The target is an acyl carrier protein from Bacteroides, and the sequence shown may be only one domain of it. The binder is a nanobody.

Target sequence: MKEEKLLKLFGEIFTEVPTNEIVLDAEFKEWEQYSSLTMMILIDKISTEFDVKLKILPLVKAETIGDILELIKG
Starting binder, the first template: QVQLVESGGGLVQPGGSLRLSCVDSRSISSYLFMNWYRQAPGKERELVAALTYNGDTDYADSVKGRFTISRDNAKNTVYLQMRDLKPEDTAVYYCNLGKGDDPFGGPWGQGTQVTVSS

In silico complex, binder last:
């Protein structure tokens, strides 16, 4: 549930990334679309769709979509 | 000129306070992330305080309760208020305002030195 929802959200934000590359092991910070804007959009959308206030500093250390999922689970 | 300018550092005794400033000659209201990093000798640069455009903040555990990040858009300034300073806070402090390609990384300026010594 949360995994599928998060993967869908990444696909909506990172529109130039092929769907088959949007997986938990994806290193999203290596994507060309990774930026301050896409990260702020991601934080905002996670807050609203998962009802979770994501802490900012752990995002620095996150490398994969799976790392983001773990921050959501708490 | 176009670069961010950090200031407010200095030599202070343990328990003291300093307020660091980060000024951009342009407007800071368009920045999405506003960050303070520090780098002590022989250590990696670490993020100690972050502020987003909508007011959310976060702090490293080592400074939580002692440091406060804030901004004044009218003055184009981001602040780091440091209280109850300890010798382990000794470092060069850098601001980084994320608008471009990386919300949490360089390029880095010269920074401002904070030295906490009895």
């Amino acid at each position: 549930m949360k995994e599928e929802k998060l993967l869908k959200l990444f696909g909506e934000i990172f529109t130039e990334v092929p769907t088959n590359e949007i997986v938990l092991d994806a290193e999203f910070k290596e994507w060309e679309q990774y930026s301050s804007l896409t990260m702020m959009i991601l934080i905002d959308k996670i807050s609203t769709e998962f009802d979770v206030k994501l802490k900012i500093l752990p995002l620095v250390k996150a490398e994969t979509i799976g790392d983001i999922l773990e921050l959501i689970k708490g | 000129q176009v670069q961010l300018v950090e200031s407010g550092g200095g030599l202070v005794q343990p328990g003291g306070s300093l307020r660091l400033s980060c000024v951009d000659s342009r407007s800071i209201s368009s920045y999405l992330f506003m960050n303070w990093y520090r780098q002590a000798p022989g250590k990696e640069r670490e993020l100690v305080a972050a502020l987003t455009y909508n007011g959310d903040t976060d702090y490293a555990d080592s400074v939580k309760g002692r440091f406060t990040i804030s901004r004044d858009n009218a003055k184009n300034t981001v602040y780091l208020q440091m209280r109850d300073l300890k010798p382990e806070d000794t470092a060069v402090y850098y601001c980084n305002l994320g608008k471009g390609d990386d919300p949490f990384g360089g390029p880095w300026g010269q920074g401002t030195q904070v030295t906490v010594s009895s």

Every structure and every outcome below is computed; no experiment stands behind any of them. Residues are counted in order along each chain, not by an antibody numbering scheme.

The first variant carries leucine in place of Gly98 and proline in place of Gly100, both in the binder's CDR3. The pair is strongly disfavored by the calculation, and the template stays. In the template, Gly98 only grazes the target's Ser36, while Gly100 forms backbone hydrogen bonds with that same residue. The variant gets no dependable placement on the target. Proline's rigid ring may not suit this stretch of loop, though the two substitutions are not separated here.

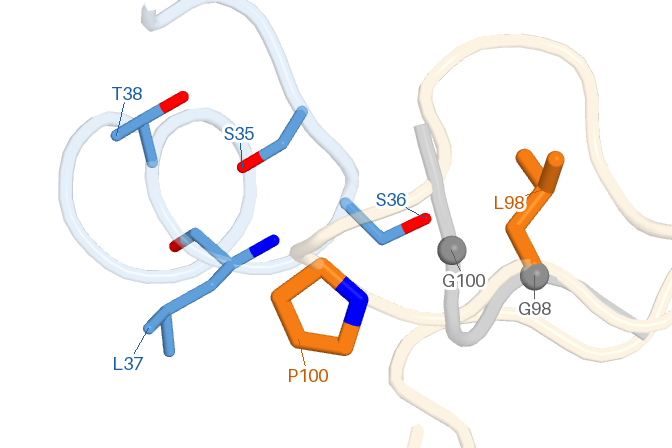
Leucine in place of Gly98 and proline in place of Gly100, laid onto the earlier design's pose, with the old side chains gray, the new ones orange and target residues Ser35, Ser36, Leu37 and Thr38 blue. The close-ups each come from a single predicted structure, whose polar contacts are dashed; some don't hold up in repeat predictions, and the text doesn't count them.

Next come glutamine in place of Phe33, in CDR1, and leucine in place of Gly100. Together they are predicted to be severely damaging, so the template is kept. Phe33 sits against the target's Ser36, Met39, Met40 and Ile43, a mostly nonpolar patch, and Gly100 holds Ser36 through its backbone. No trustworthy pose remains to show new contacts. Glutamine's polar side chain is probably a poor match for the methionines and isoleucine, but Leu100 may share the blame.

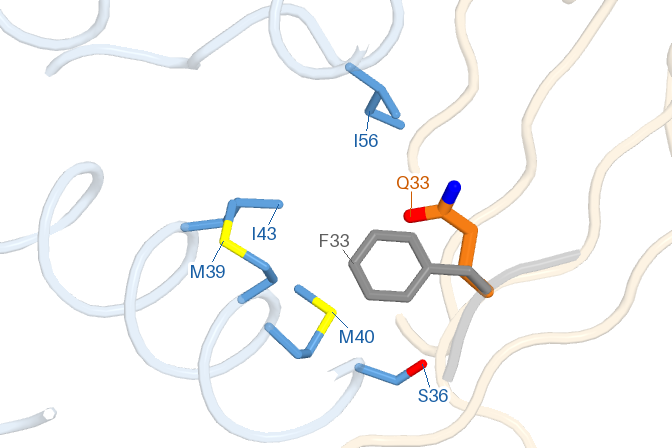
Glutamine in place of Phe33, laid onto the earlier design's pose, with target residues Ser36, Met39, Met40, Ile43 and Ile56.

Four substitutions follow in one variant: tyrosine in place of Phe33, aspartate in place of Thr57, tyrosine in place of Asp58 and leucine in place of Phe104. The set is predicted to weaken binding greatly, and the template does not change. Asp58, in CDR2, touches the target's Lys55, Ile56 and Leu57, and its side chain hydrogen-bonds to the backbone of the last two. Phe104, in CDR3, rests on Ile56, Leu59 and Val60; Thr57 merely brushes Ile56. The placement becomes unreliable. Losing the negative charge of Asp58 beside Lys55 is one plausible cause among four changes.

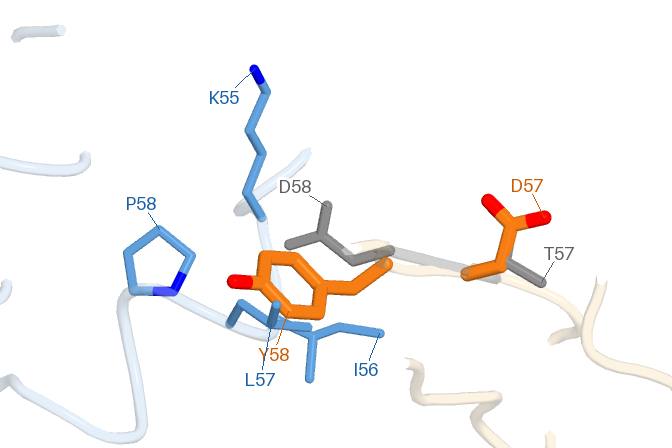
Aspartate in place of Thr57 and tyrosine in place of Asp58, laid onto the earlier design's pose, with target residues Lys55, Ile56, Leu57 and Pro58.

A single substitution is tried now: arginine in place of Asp101, in CDR3. It is predicted to be tolerated, with no clear change either way, and the template stays as it was. Asp101 makes only light contact with the target's Tyr34, Ser35 and Ser36. Arg101 reaches the backbone of Glu32 with a side-chain hydrogen bond. Elsewhere, the binder's Asn54 takes over from Tyr53 in hydrogen-bonding to the target's Asp44. The new bond probably adds little overall, since the outcome hardly moves.

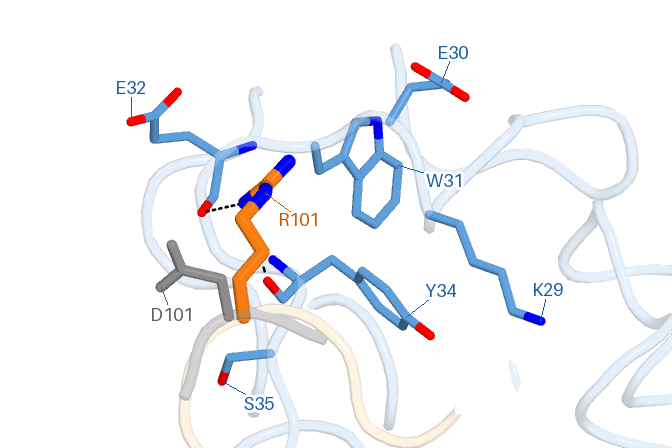
Arginine in place of Asp101, with target residues Lys29, Glu30, Trp31, Glu32, Tyr34 and Ser35.

This variant combines asparagine in place of Phe33, tyrosine in place of Asn54, tryptophan in place of Asp58 and leucine in place of Pro103. The calculation disfavors it heavily; the template carries on unchanged. Besides the Phe33 and Asp58 contacts already described, the template has Pro103 lying against the target's Tyr34, Ser36 and Met39, and Asn54 lightly near Met40 and Asp44. None of these can be followed into the variant, whose pose is not dependable. Polar Asn33 likely suits the nonpolar patch badly, but no single substitution is isolated.

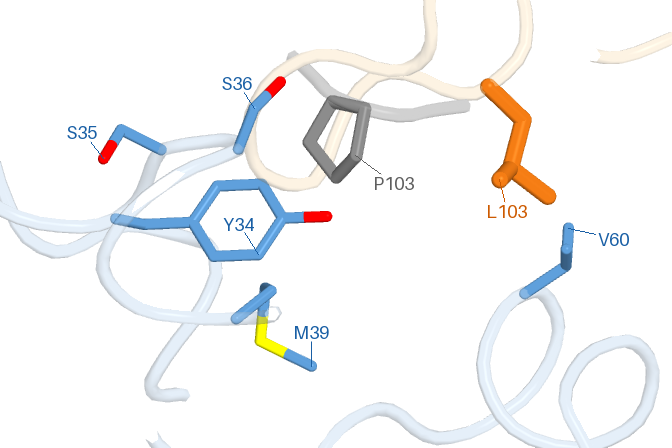
Leucine in place of Pro103, laid onto the earlier design's pose, with target residues Tyr34, Ser35, Ser36, Met39 and Val60.

Histidine in place of Gly100 is tested alone. The calculation is indifferent to it: predicted binding is about the same, and the template remains. Gly100 has two kinds of hydrogen bond from its backbone to the target's Ser36. His100 keeps the one that runs backbone to backbone and loses the other. Keeping that shared bond may be why a much larger side chain is accepted here.

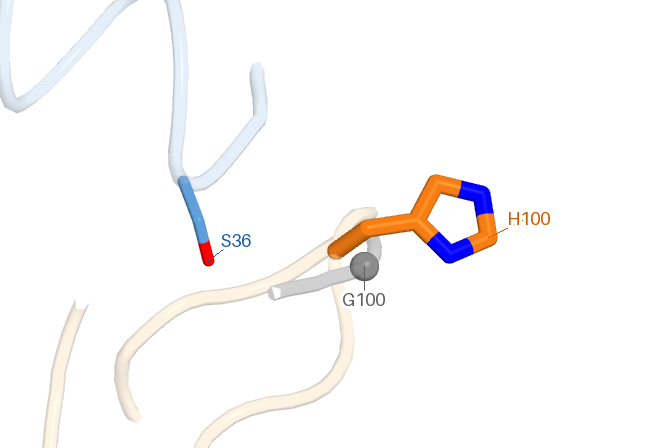
Histidine in place of Gly100, with target residue Ser36.

Alanine in place of Tyr31, in CDR1, is also a lone substitution. It is predicted to be advantageous, and this variant becomes the new template. Neither Tyr31 nor Ala31 has a lasting contact with the target. The hydrogen bond to the target's Asp44 passes from Tyr53 to Asn54, but the same exchange accompanied Arg101 without any gain. The contacts therefore do not explain the improvement.

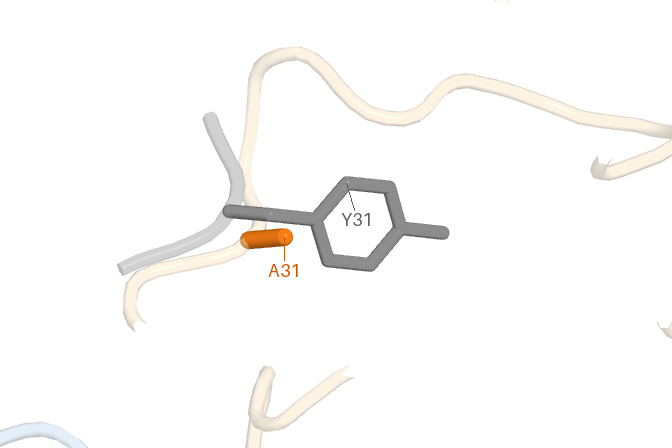
Alanine in place of Tyr31, a position with no target residue close enough to be drawn.

On this template, serine in place of Phe33 is combined with glutamine in place of Thr57, valine in place of Tyr59 and arginine in place of Asp101. The variant is predicted to be badly damaging, and the template with Ala31 is retained. Here a pose can be read: Ser33 has lost the target's Ser36, Met39, Met40 and Ile43 altogether. Gln57 makes no lasting contact, while Val59 and Arg101 touch only lightly. Leu32 shifts from Leu37 toward Met39 and Met40, and the Asn54 bond to Asp44 disappears. Serine is probably too small and polar to replace phenylalanine, although three other changes accompany it.

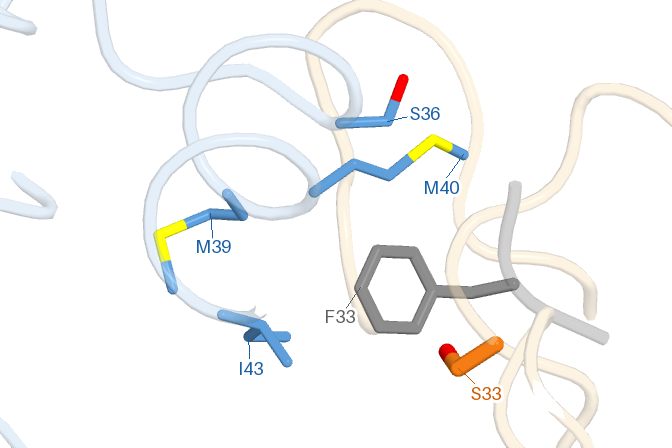
Serine in place of Phe33, with target residues Ser36, Met39, Met40 and Ile43.

Proline in place of Gly100 now stands alone. It is predicted to weaken binding greatly, so the template holds. Gly100's backbone hydrogen bonds to the target's Ser36 cannot be traced in the variant, because its placement is uncertain. With no other substitution present, the harm belongs to proline in this loop. The likely reason is its stiff ring, which limits how the surrounding backbone can settle.

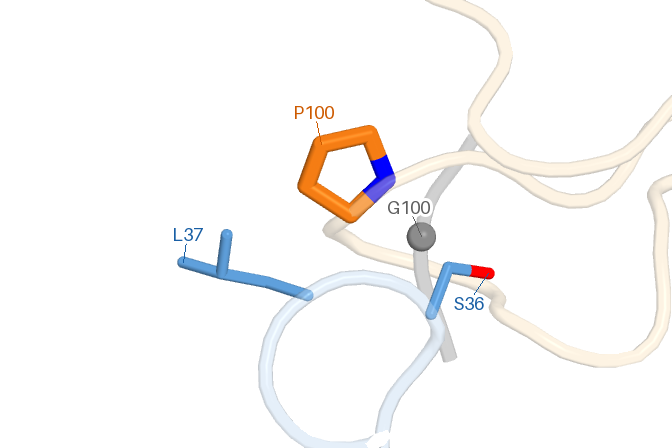
Proline in place of Gly100, laid onto the earlier design's pose, with target residues Ser36 and Leu37.

Four neighboring CDR3 changes are made together: leucine in place of Gly98, arginine in place of Lys99, proline in place of Gly100 and arginine in place of Pro103. The calculation favors the combination, which becomes the template. Pro100 now forms backbone hydrogen bonds with the target's Ser35, Ser36 and Leu37, and Asp102 adds a backbone bond with Ser36. Arg103 gives up Pro103's contacts with Ser36 and Met39 but stays against Tyr34, and its side chain hydrogen-bonds to the backbone of Lys29, Trp31 and Tyr34. Leu98 and Arg99 still only skim Ser36. Arginine's long polar side chain plausibly helps, yet the gain belongs to the set; proline's effect evidently depends on its surroundings.

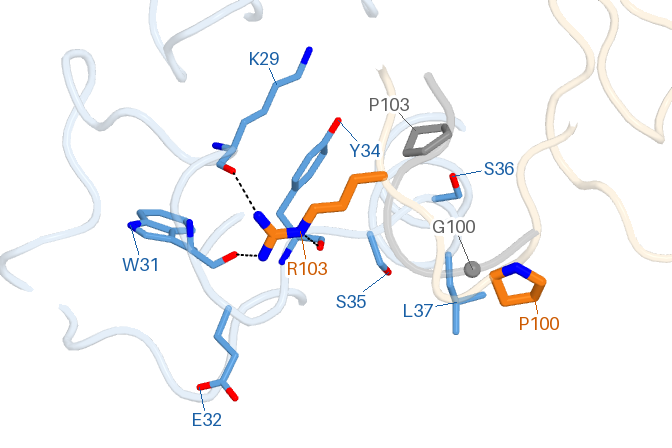
Proline in place of Gly100 and arginine in place of Pro103, with the old binder laid onto the new pose and target residues Lys29, Trp31, Glu32, Tyr34, Ser35, Ser36 and Leu37.

Glutamine in place of Pro100 and leucine in place of Phe104 make up this variant. It is disfavored by the calculation, plainly though not drastically, and the template is unchanged. Gln100 keeps the backbone hydrogen bonds and even gains contact with the target's Leu37. Leu104 retains Val60 and meets Tyr34, but loses Met39; Asp58 no longer lies against Lys55. The smaller, non-aromatic Leu104 may fill its site less well, though the pair leaves this open.

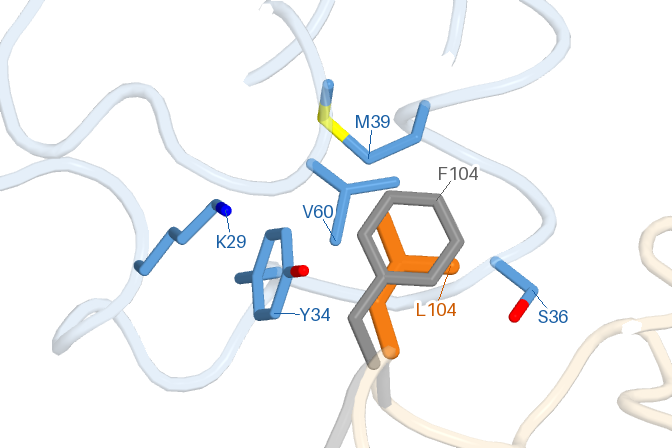
Leucine in place of Phe104, with target residues Lys29, Tyr34, Ser36, Met39 and Val60.

Here serine replaces Phe33, phenylalanine replaces Tyr53, proline replaces Asp101 and glutamine replaces Asp102. Binding is predicted to weaken by a large margin, and the template stays. In it, Phe33 rests on the target's Ser36 and Ile43, Tyr53 on Met40, and Asp102 bonds to Ser36 through its backbone; Asp101 barely meets Ser35. The variant offers no reliable pose for comparison. Loss of the large nonpolar side chain at position 33 is again a likely contributor, but not an isolated one.

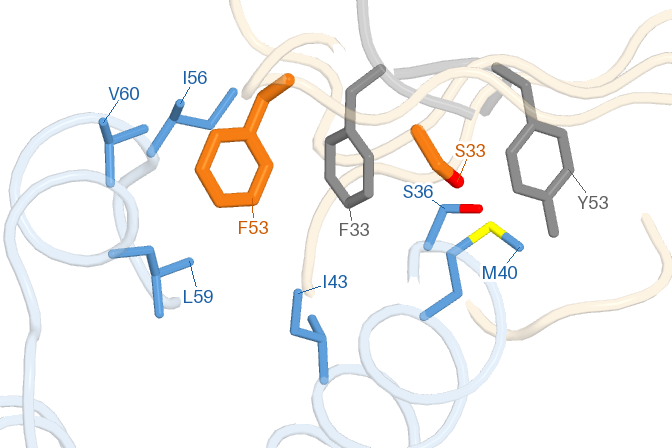
Serine in place of Phe33 and phenylalanine in place of Tyr53, with target residues Ser36, Met40, Ile43, Ile56, Leu59 and Val60.

Histidine in place of Gly105, near the end of CDR3, is tried by itself. It is predicted to be damaging to a moderate degree, and the template is kept. Neither glycine nor histidine has a lasting contact with the target at this position, so the contacts give no explanation.

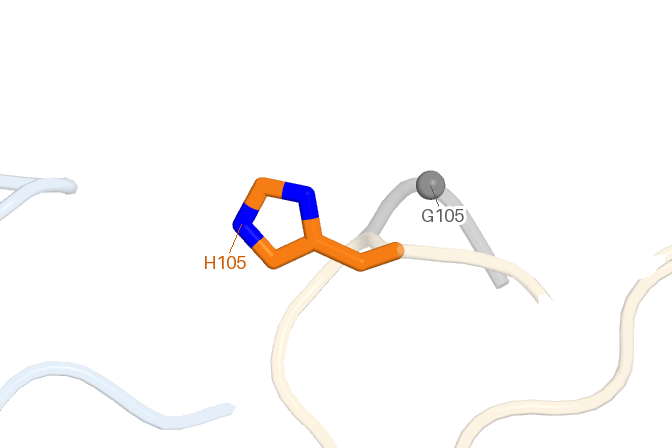
Histidine in place of Gly105, a position with no target residue close enough to be drawn.

Isoleucine in place of Asp102 is another single substitution. The calculation disfavors it strongly, and the template does not move. Asp102 bonds to the target's Ser36 through its backbone, not its side chain, and the variant has no trustworthy placement. Replacing a charged side chain with a nonpolar one may upset the loop that presents this backbone, but the contacts do not show how.

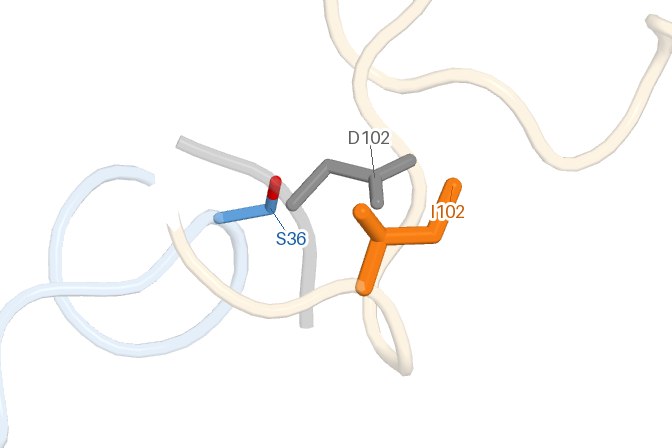
Isoleucine in place of Asp102, with target residue Ser36.

In CDR2, phenylalanine in place of Thr52 is paired with arginine in place of Tyr53. The pair is predicted to be highly damaging, and the template survives intact. Thr52 sits against the target's Ile56 and Tyr53 against Met40. In the variant the binder adopts a different pose: Phe52 only grazes Ser36, and Arg53 has no lasting contact. Phenylalanine is much larger than threonine and may not fit the same space, but Arg53 could be equally responsible.

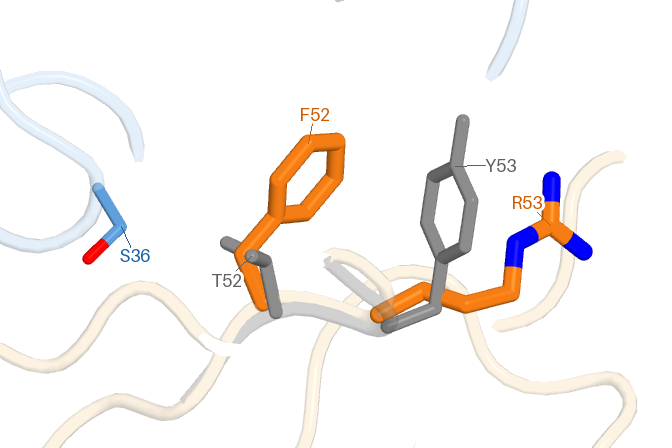
Phenylalanine in place of Thr52 and arginine in place of Tyr53, with the old binder laid onto the new pose and target residue Ser36.

Isoleucine in place of Tyr53 joins valine in place of Pro100. The two are predicted to strengthen binding, and the variant becomes the template. Val100 keeps backbone hydrogen bonds with the target's Ser35 and Leu37, drops the one with Ser36, and now rests against Leu37. Ile53 touches Met40 only lightly. Around them, Leu32 regains Leu37, Phe33 reaches Ile56, and Thr52 regains Met40. Valine's nonpolar side chain plausibly suits Leu37, though the credit cannot be divided between the two substitutions.

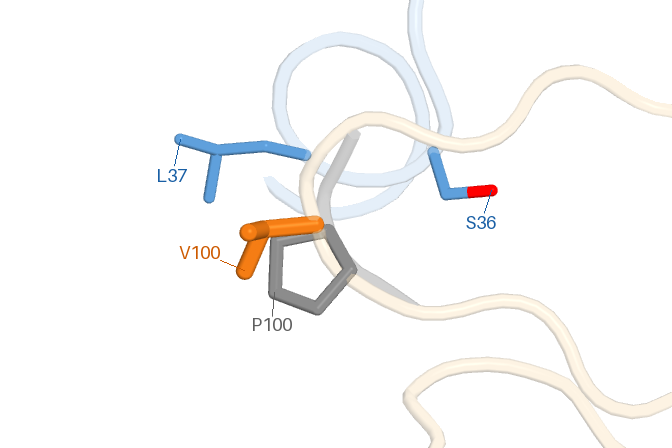
Valine in place of Pro100, with target residues Ser36 and Leu37.

This variant is the overall best, predicted to bind far better than the starting design. It differs from the start by Ala31, Ile53, Leu98, Arg99, Val100 and Arg103.

Final binder: QVQLVESGGGLVQPGGSLRLSCVDSRSISSALFMNWYRQAPGKERELVAALTINGDTDYADSVKGRFTISRDNAKNTVYLQMRDLKPEDTAVYYCNLLRVDDRFGGPWGQGTQVTVSS

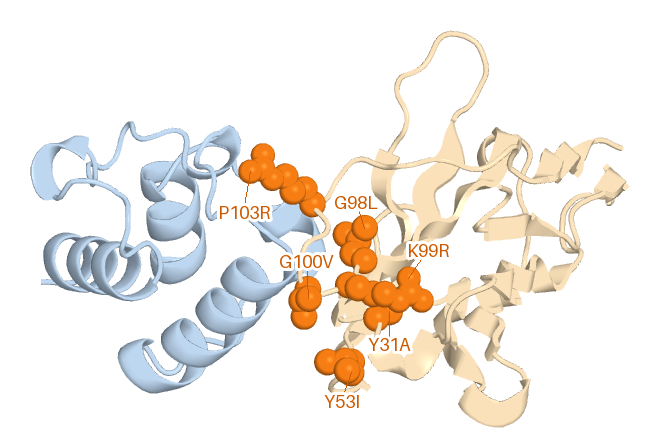
The whole final complex, with the target pale blue, the binder pale orange and the side chains that differ from the start shown as orange spheres.

For this target, the predictions favor a nonpolar core anchored by Phe33, which meets Ser36, Met39, Met40, Ile43 and Ile56. Glutamine, asparagine, serine and even tyrosine there all appear in strongly disfavored variants, though always with companions. Leu32, Leu47 and Ala50 add nonpolar contact and are never varied. A small Thr52 fits beside Met40 and Ile56, and Phe104 is best kept against Met39 and Val60; the evidence against their replacements is likewise shared with other changes.

Asp58 suits the edge formed by Lys55, Ile56 and Leu57, where its side chain also bonds to the target's backbone. Aromatic replacements appear only in failing combinations. Asp102 is the firmer lesson: isoleucine alone is severely damaging, so the aspartate is worth keeping even though its visible bonds come from the backbone.

Position 100 needs backbone bonding to the stretch from Ser35 to Leu37, and a modest nonpolar side chain such as valine looks suitable beside Leu37. Proline there depends on the neighboring loop residues. Arginine at 103 offers polar reach to the backbone around Trp31, Glu32 and Tyr34, within a favored set. Away from direct contact, the predictions favor alanine at 31 and glycine at 105, for reasons the contacts do not reveal.